The chemical problem at this site is how to cover exposed hydrocarbon while accommodating the polar groups around it. The target, an ester cyclase from Flavobacteriales, offers a largely nonpolar loop, a helix that mixes greasy and charged side chains, and a second, more polar loop. Its partner here is a 74-residue helical minibinder. All structures and binding effects that follow are predicted by computation, not measured in the laboratory.

Target sequence: MKNIYVILFSLLLLSCGGNTAEKKLIDANAQLEKDLEMYQNVWNTFLIDGDTSTVNSDNFTEDVVVVTDQGDVVGIEAVKNHYLNYLNGFSEIEWKIIDAFGQGNRLVKHWNFKGKHTGDFFGIPATGNYLDLSGTTMITMKDGKIAKEHDFFDMKSMLDQLLNSDGDVVIDEYQAVN

Starting binder: MSYDEEEIEEVIEEAREMLERGASSEEFRERMVERFGIDFGILHLLLSLYPKADSPESREEFLRYFRRLLEILR

Predicted structure:
Amino acid sequence: MKNIYVILFSLLLLSCGGNTAEKKLIDANAQLEKDLEMYQNVWNTFLIDGDTSTVNSDNFTEDVVVVTDQGDVVGIEAVKNHYLNYLNGFSEIEWKIIDAFGQGNRLVKHWNFKGKHTGDFFGIPATGNYLDLSGTTMITMKDGKIAKEHDFFDMKSMLDQLLNSDGDVVIDEYQAVN
Amino acid sequence: MSYDEEEIEEVIEEAREMLERGASSEEFRERMVERFGIDFGILHLLLSLYPKADSPESREEFLRYFRRLLEILR
């Protein structure tokens, strides 16, 4: 009688734990694949096609945050305006997600951005110089939506490329407009 | 507003002095706005680098970026 209860109890625990854990892993992997596909589509459409409509409440949480060294950008419209600096600041854009992966609700992308600095970029007037910038973004997903982004890149490398002495052409164009 | 070369040198020399004495990022921003009327918007990118300019080499690098931005703005 005592050995039967131990065997039955052990079988119940194994059956319950094993099936539930396996289903959670399958569901998490399916959600991760869906999140990675949606995430890459958002930014590829934005930067390759110049189509800003993917920055919306279907793809982003209402309180979405972009973390920057200059402070947090909060809300869907503020986040769209933040990334519009890249579309407005550059022509001849070549955007590539080199690799993207994740675990649970955390994503990472490794990216490259190339362009000619022909417009206003975060208050820097057009320099006419070319940018070749690589970086990594840490992303948090929530309920199938983008909730947080933190972009990591070499700010000094970016400023060196935009502001070098070959950028004197921009100064001449700026002064001529006045 | 247009900055001539003498005005740019004056700004850069004060920025160098502030870096060397370890002035805070907020003190630097306030001083550049108050003394020289520099628009904080474009300076905002520089302020992320200001705390990292803690060696003779990194201070000169910071000042080179700042000088170039002032030249572009004129």
């Amino acid at each position: 009688m005592k050995n039967i209860y131990v065997i039955l109890f052990s079988l119940l625990l194994l059956s319950c734990g094993g099936n539930t854990a396996e289903k959670k892993l399958i569901d998490a992997n399916a959600q991760l694949e869906k999140d990675l596909e949606m995430y890459q589509n958002v930014w590829n459409t934005f930067l390759i096609d110049g189509d800003t409509s993917t920055v919306n409440s279907d793809n982003f949480t209402e309180d979405v945050v972009v973390v920057t060294d200059q402070g947090d950008v909060v809300g869907i419209e503020a986040v769209k305006n933040h990334y519009l600096n890249y579309l407005n600041g550059f022509s001849e854009i070549e955007w590539k997600i080199i690799d993207a992966f994740g675990q649970g609700n955390r994503l990472v992308k490794h990216w490259n951005f190339k362009g000619k600095h022909t417009g206003d970029f975060f208050g820097i007037p057009a320099t006419g110089n070319y940018l070749d910038l690589s970086g990594t973004t840490m992303i948090t997903m929530k309920d199938g939506k983008i909730a947080k982004e933190h972009d990591f890149f070499d700010m000094k490398s970016m400023l060196d490329q935009l502001l070098n002495s070959d950028g004197d052409v921009v100064i001449d164009e700026y002064q001529a407009v006045n | 507003m247009s900055y001539d070369e003498e005005e740019i040198e004056e700004v850069i020399e004060e920025a160098r002095e502030m870096l060397e004495r370890g002035a805070s990022s907020e003190e630097f921003r306030e001083r550049m706005v108050e003394r020289f009327g520099i628009d904080f918007g474009i300076l905002h990118l520089l302020l992320s680098l200001y705390p990292k300019a803690d060696s003779p080499e990194s201070r000169e690098e910071f000042l080179r970026y700042f000088r170039r931005l002032l030249e572009i703005l004129r």

At the outset, the binder's third helix carries I42, H44, L45, S48 and L49 against the target's Q70, F122, G123, M155, K156 and L159. Its fourth helix lays E61, Y65, R68, L69 and I72 along the target's K156, L159, D160, L163, I124 and P125. Each trial alters the best design so far, which I call the template.

Trial 1 is L45V, and the predicted interface is about as good as the template's. In the third helix, leucine touches the target's F122 and M155, while the shorter valine keeps F122 and trades M155 for L159. One nonpolar contact seems to substitute for another, and the template keeps leucine.

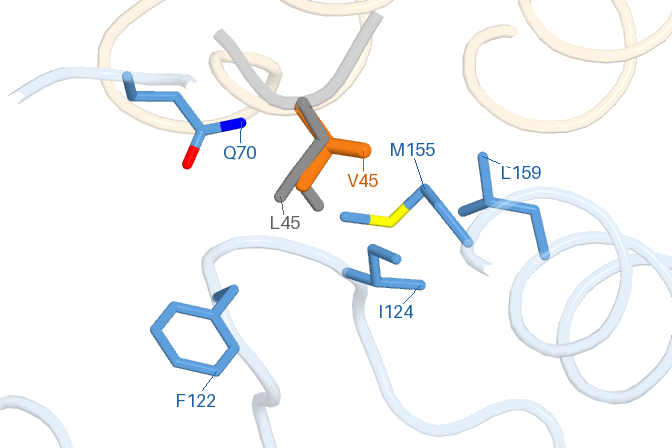
L45V with target residues F122, M155 and L159; in all close-ups the old side chain is gray, the new one orange and the target's residues blue. Only one of the repeated predictions is pictured each time, with dashes for its possible hydrogen bonds; the description keeps to bonds found in a majority of the models.

Trial 2 pairs I42V with S48T, and the calculation places it above the template. Valine rests against the target's G123 just as isoleucine does. Further along the third helix, serine's hydrogen bond to the target's Q70 gives way to threonine packing against D69 and M155, and binder L69 loses touch with target L163. Threonine's extra methyl could be filling useful space, though the two changes cannot be separated. Both are carried forward.

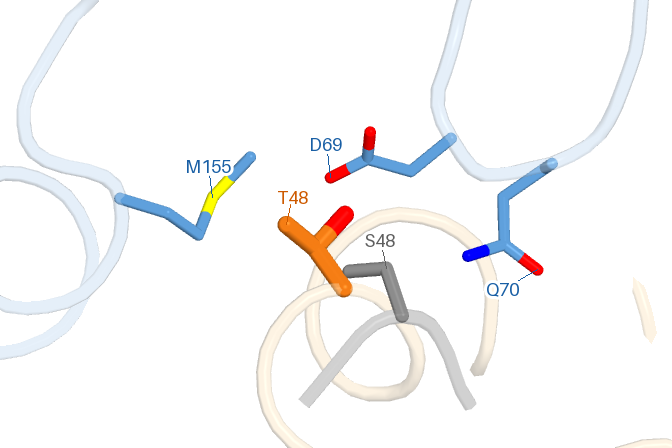
S48T with the target's D69, Q70 and M155.

Trial 3, H44F, is predicted to make the binder more potent than the template. Histidine here lies against the target's Q70 and F122, and phenylalanine keeps both while reaching T68 as well. A larger, wholly nonpolar ring probably suits the aromatic neighbor and buries more surface. F44 joins the template.

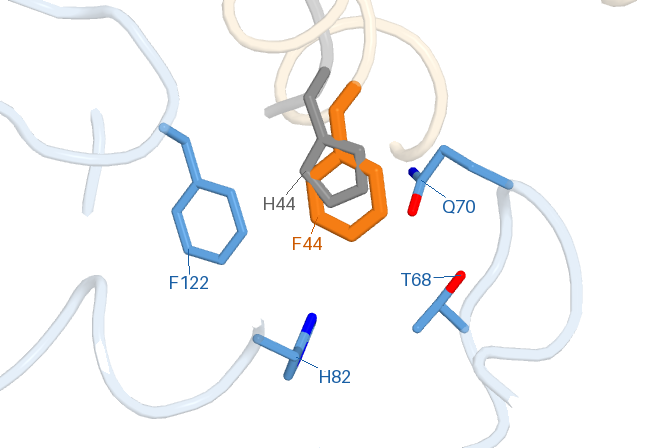
H44F among the target's T68, Q70, H82 and F122.

In trial 4, with L49H and I72V, the complex is expected to form far less readily. The template's L49 lies on the target's M155, K156 and L159, and its I72 on P125 and T127. The variant cannot be placed reliably, so there are no new contacts to read. A polar ring on a greasy patch and a shortened side chain on the loop could each cost something. Neither is kept.

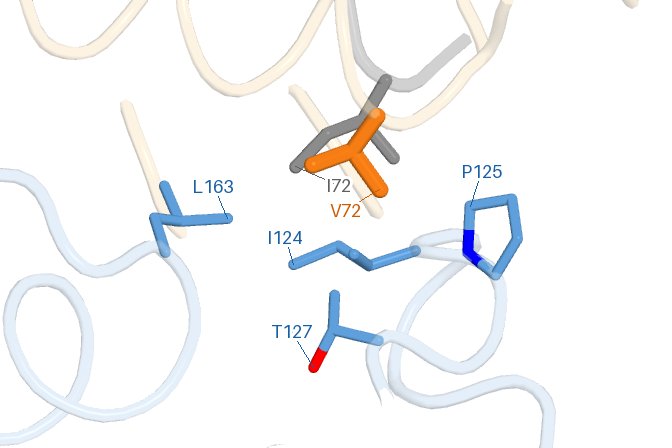
I72V with the target's I124, P125, T127 and L163.

Trial 5 combines F44H with L73F, and predicted binding is sharply down. It removes the phenyl ring that covers the target's T68, Q70 and F122, and enlarges the fourth-helix residue that touches P125. Again the binder's position is uncertain. Undoing trial 3 plausibly contributes, but earlier designs dock with histidine at 44, so that alone is an incomplete explanation. The template stands.

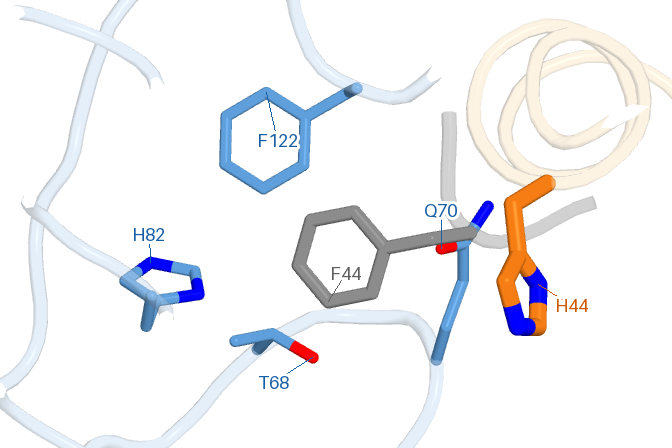
F44H with the target's T68, Q70, H82 and F122.

With L73F and R74I in trial 6, the modelled binder may well hold the target less avidly. Phenylalanine meets the target's P125 as leucine does, and the terminal residue 74 has no consistent contact in either form. Binder R68, however, stops packing against target L163. That suggests a disturbance of the fourth helix which I cannot assign to either change, and both are dropped.

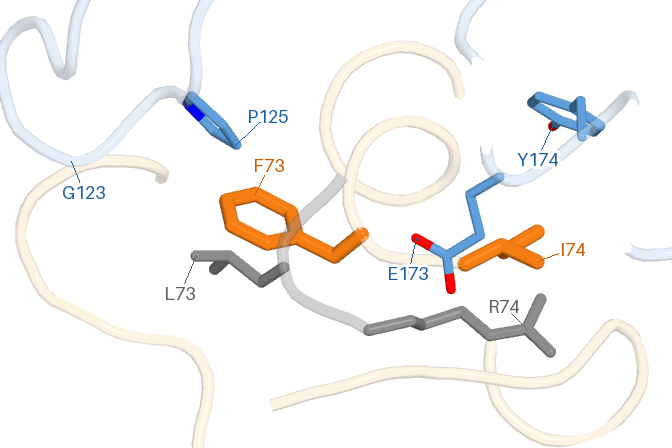
L73F and R74I with the target's G123, P125, E173 and Y174.

Trial 7 brings F44K and L69M, and the predicted interface is poorer than the template's. Lysine retains only the target's Q70, giving up T68 and F122, and binder L49 comes away from M155 and K156. In the fourth helix, methionine keeps leucine's contact with target I124 and adds L163. I suspect the flexible, charged lysine is a poor stand-in for the ring, although methionine is not tested alone. The template is unchanged.

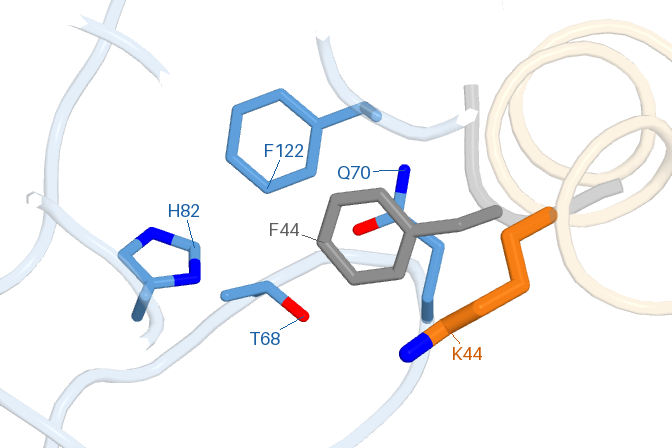
F44K with the target's T68, Q70, H82 and F122.

Trial 8 is L69D, which the calculation puts far below the template. The binder's leucine rests on the target's I124, and with aspartate no dependable binding arrangement emerges. A carboxylate is costly to strip of water, and an isoleucine offers it nothing in return, which is the likely trouble. Leucine stays.

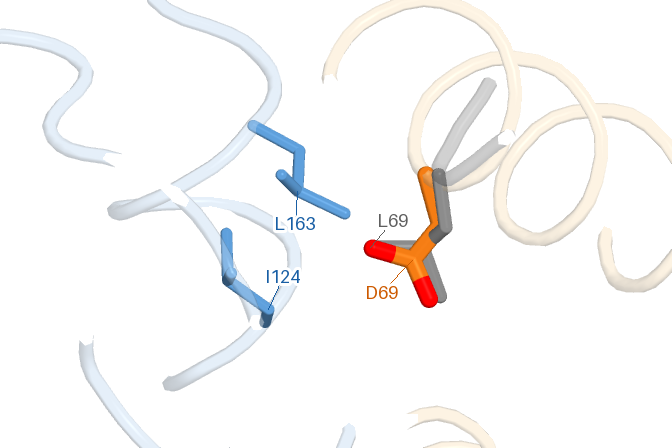
L69D with the target's I124 and L163.

Trial 9, F40E with L73F, is predicted to yield a more potent binder. Residue 40, early in the third helix, makes no lasting target contact as either side chain, and F73 takes over leucine's contact with the target's P125. The new feature is a hydrogen bond from the backbone of binder L47 to target Q70. Aromatic rings often stack well on proline, but L73F also appears in two losing pairs, so its effect may depend on its partner, or F40E may act indirectly. Both enter the template.

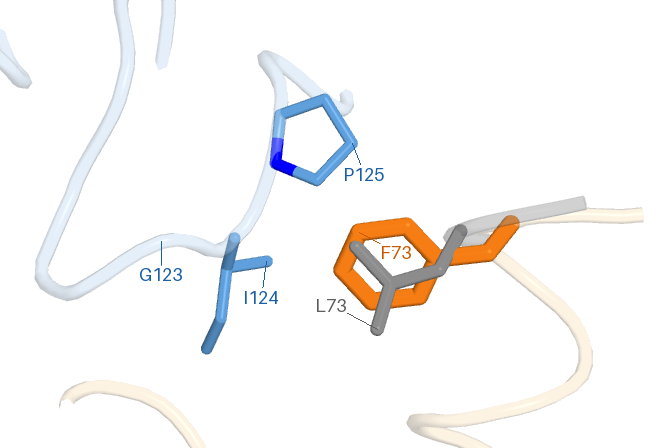
L73F with the target's G123, I124 and P125.

With I72L, in trial 10, the complex is expected to form more readily. Isoleucine now touches the target's P125 and L163, and leucine holds both and adds T127. The two are isomers, so shape is the likely explanation: leucine branches farther from the backbone, which can extend its reach and also suits a helix. L72 is carried forward.

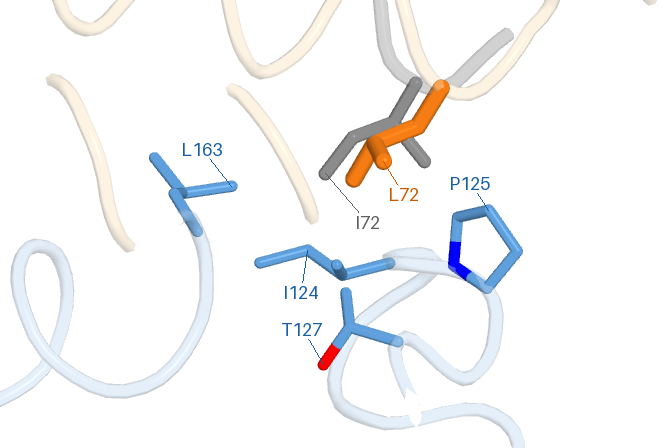
I72L with the target's I124, P125, T127 and L163.

Trial 11 joins R64N to L72K, and computed binding drops steeply. Neither form of residue 64, in the fourth helix, engages the target consistently. Lysine at 72 still touches the target's P125, T127 and L163, and binder V42 and L49 even gain contacts with G123 and L159, so the contacts alone do not explain the loss. Placing a charge on a largely nonpolar patch may be the cost, though R64N could share the blame. Both are discarded.

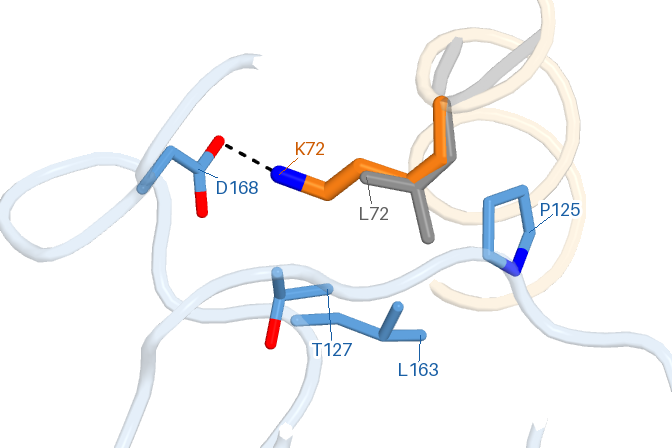
L72K with the target's P125, T127, L163 and D168, the old binder laid onto the new pose.

With I38V and K52Q in trial 12, the modelled binder may well grip the target more avidly. Residue 38 sits in a binder loop without steady target contact before or after. At the end of the third helix, K52 has no regular partner, whereas glutamine hydrogen-bonds to the target's K156. A neutral amide that can accept a bond from lysine is a plausible advantage over another positive charge, but it is not tested alone. The template takes both.

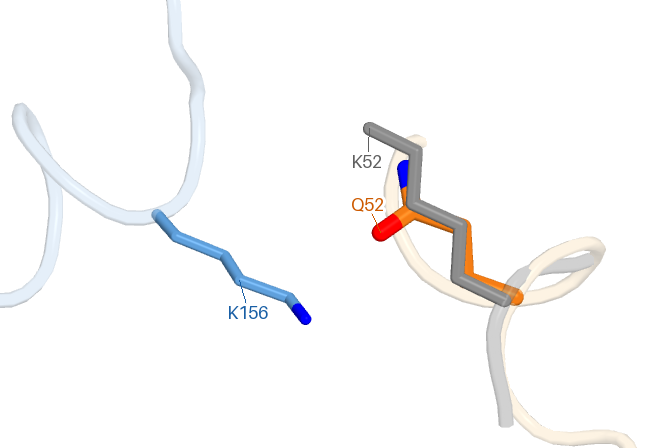
K52Q with the target's K156.

Trial 13 is P51S, and the predicted interface is much worse than the template's. Neither residue contacts the target steadily, yet the third helix rearranges its contacts. Binder L45 loses target F121, and T48 and L49 both lose M155, while L47 gains packing on Q70 and T48 a hydrogen bond to D69. Proline's restricted backbone may be what holds this helix against the nonpolar patch. It is retained.

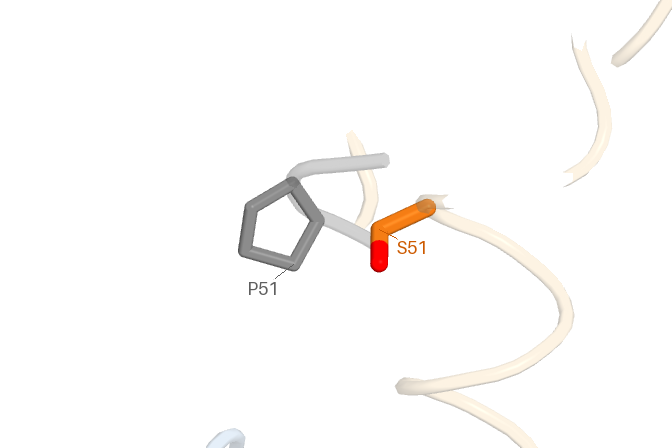
P51S, with no target residue close enough to be drawn.

Trial 14 pairs F36Y with Y65I, and the calculation places it above the template. Residue 36, in the second helix, stays clear of the interface. Isoleucine at 65 keeps tyrosine's packing on the target's K156 and L159 but gives up D160, hydrogen bond included. Binder R64 now forms a salt bridge with D160, despite approaching the like charge of K156; L45 gains target L159, and Q52 loses its bond to K156. The smaller side chain may let arginine take over the acid, though F36Y could contribute. Both are kept.

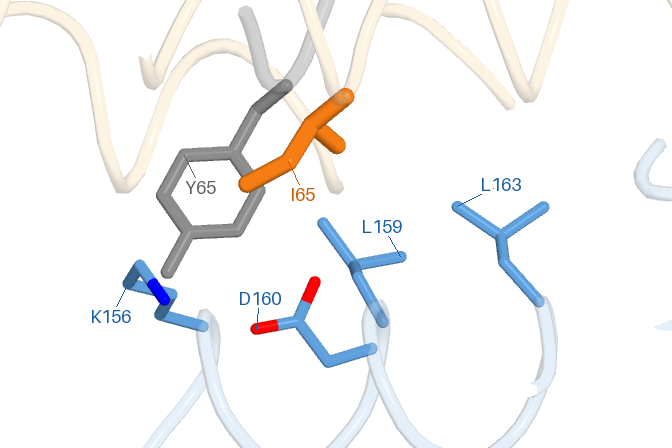
Y65I with the target's K156, L159, D160 and L163.

Trial 15, T48V with E61K, is predicted to leave the binder far less potent. Valine touches the target's D69 and M155 as threonine does, but lacks its hydroxyl. Glutamate 61 lies against the target's K156, and lysine there sets two positive charges side by side. The binder's L47 hydrogen bond to Q70 and R64 salt bridge to D160 both disappear. Repulsion is my leading suspect, although the lost hydroxyl may matter too. Neither change is adopted.

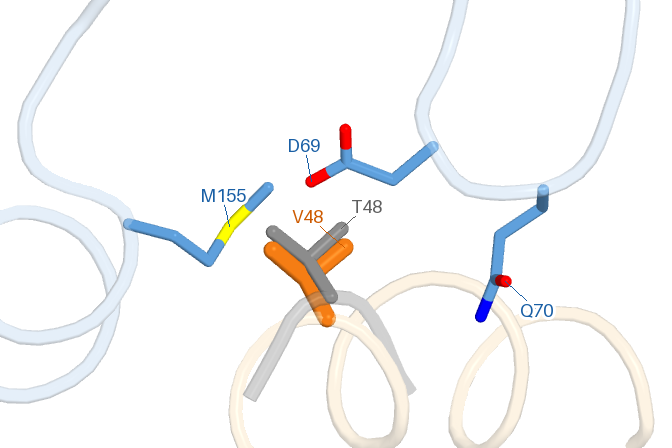
T48V with the target's D69, Q70 and M155.

With I65L, in trial 16, the complex is expected to form less readily. Isoleucine sits against the target's K156 and L159, while leucine only grazes K156, D160 and L163. Branching close to the backbone apparently puts the bulk where L159 can meet it, so the swap that helps at 72 hurts here. Isoleucine remains.

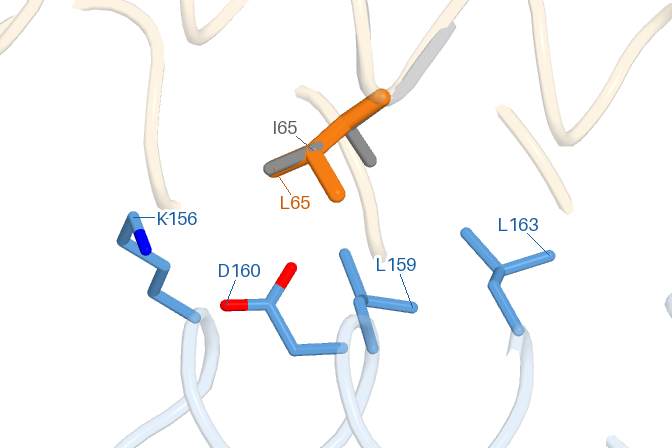
I65L with the target's K156, L159, D160 and L163.

Trial 17 is L69F, and predicted binding is down by a wide margin. The ring keeps leucine's contacts with the target's I124 and L163 and adds L159, but binder V42 loses I124. The ring may be too bulky, prying its neighbor off the loop. Taken with the aspartate result, this suggests that position 69 needs both the right size and a nonpolar surface. The template keeps leucine.

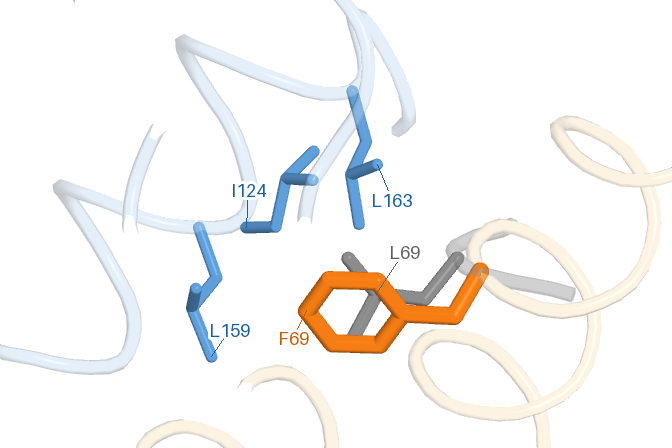
L69F with the target's I124, L159 and L163.

With V42I and R64D in trial 18, the modelled binder may well hold the target much as before. Isoleucine preserves valine's backbone hydrogen bond to the target's F122 and its packing on G123 and I124. Aspartate abandons arginine's salt bridge to D160 and hydrogen bond to S165, but also ends the like-charge approach to K156. These effects may cancel, which cautions against crediting that salt bridge with much. The template stands.

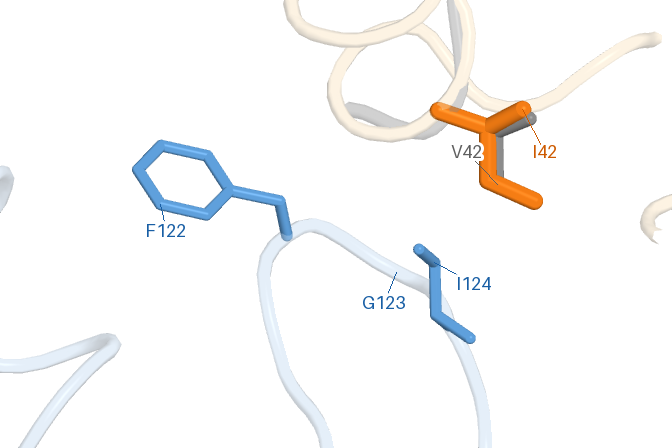
V42I with the target's F122, G123 and I124.

The best design is therefore the one from trial 14, carrying F36Y, I38V, F40E, I42V, H44F, S48T, K52Q, Y65I, I72L and L73F. It is predicted to bind far better than the starting design, and its interface is modelled with confidence.

Final binder: MSYDEEEIEEVIEEAREMLERGASSEEFRERMVERYGVDEGVLFLLLTLYPQADSPESREEFLRIFRRLLELFR

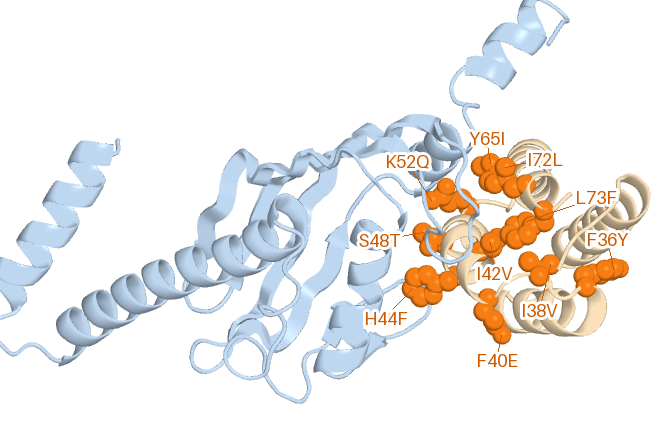
The whole final complex, with the target pale blue, the binder pale orange and the side chains that differ from the start as orange spheres.

For this target, the predictions favor well-fitted nonpolar side chains from two helices. On the third helix they favor phenylalanine at 44 against the target's T68, Q70, H82 and F122, with valine or isoleucine at 42 and leucine or valine at 45. T48 and L49 cover the target's M155, and P51 seems to support them. On the fourth helix they favor isoleucine at 65 against the target's K156 and L159, leucine at 69 between I124 and L163, and leucine at 72 across P125, T127 and L163. The evidence for F73 on P125 is mixed.

At the polar edge, the favored design bonds the backbones of V42 and L47 to the target's F122 and Q70, bonds R68 to the backbone of L163, and keeps E61 and Q52 rather than lysines near K156, while R64 looks negotiable. The predictions argue against a charge or a bulky ring at 69, leucine at 65 and serine at 51. Less firmly, because these come from paired changes, they disfavor lysine at 44, 61 or 72 and histidine at 49.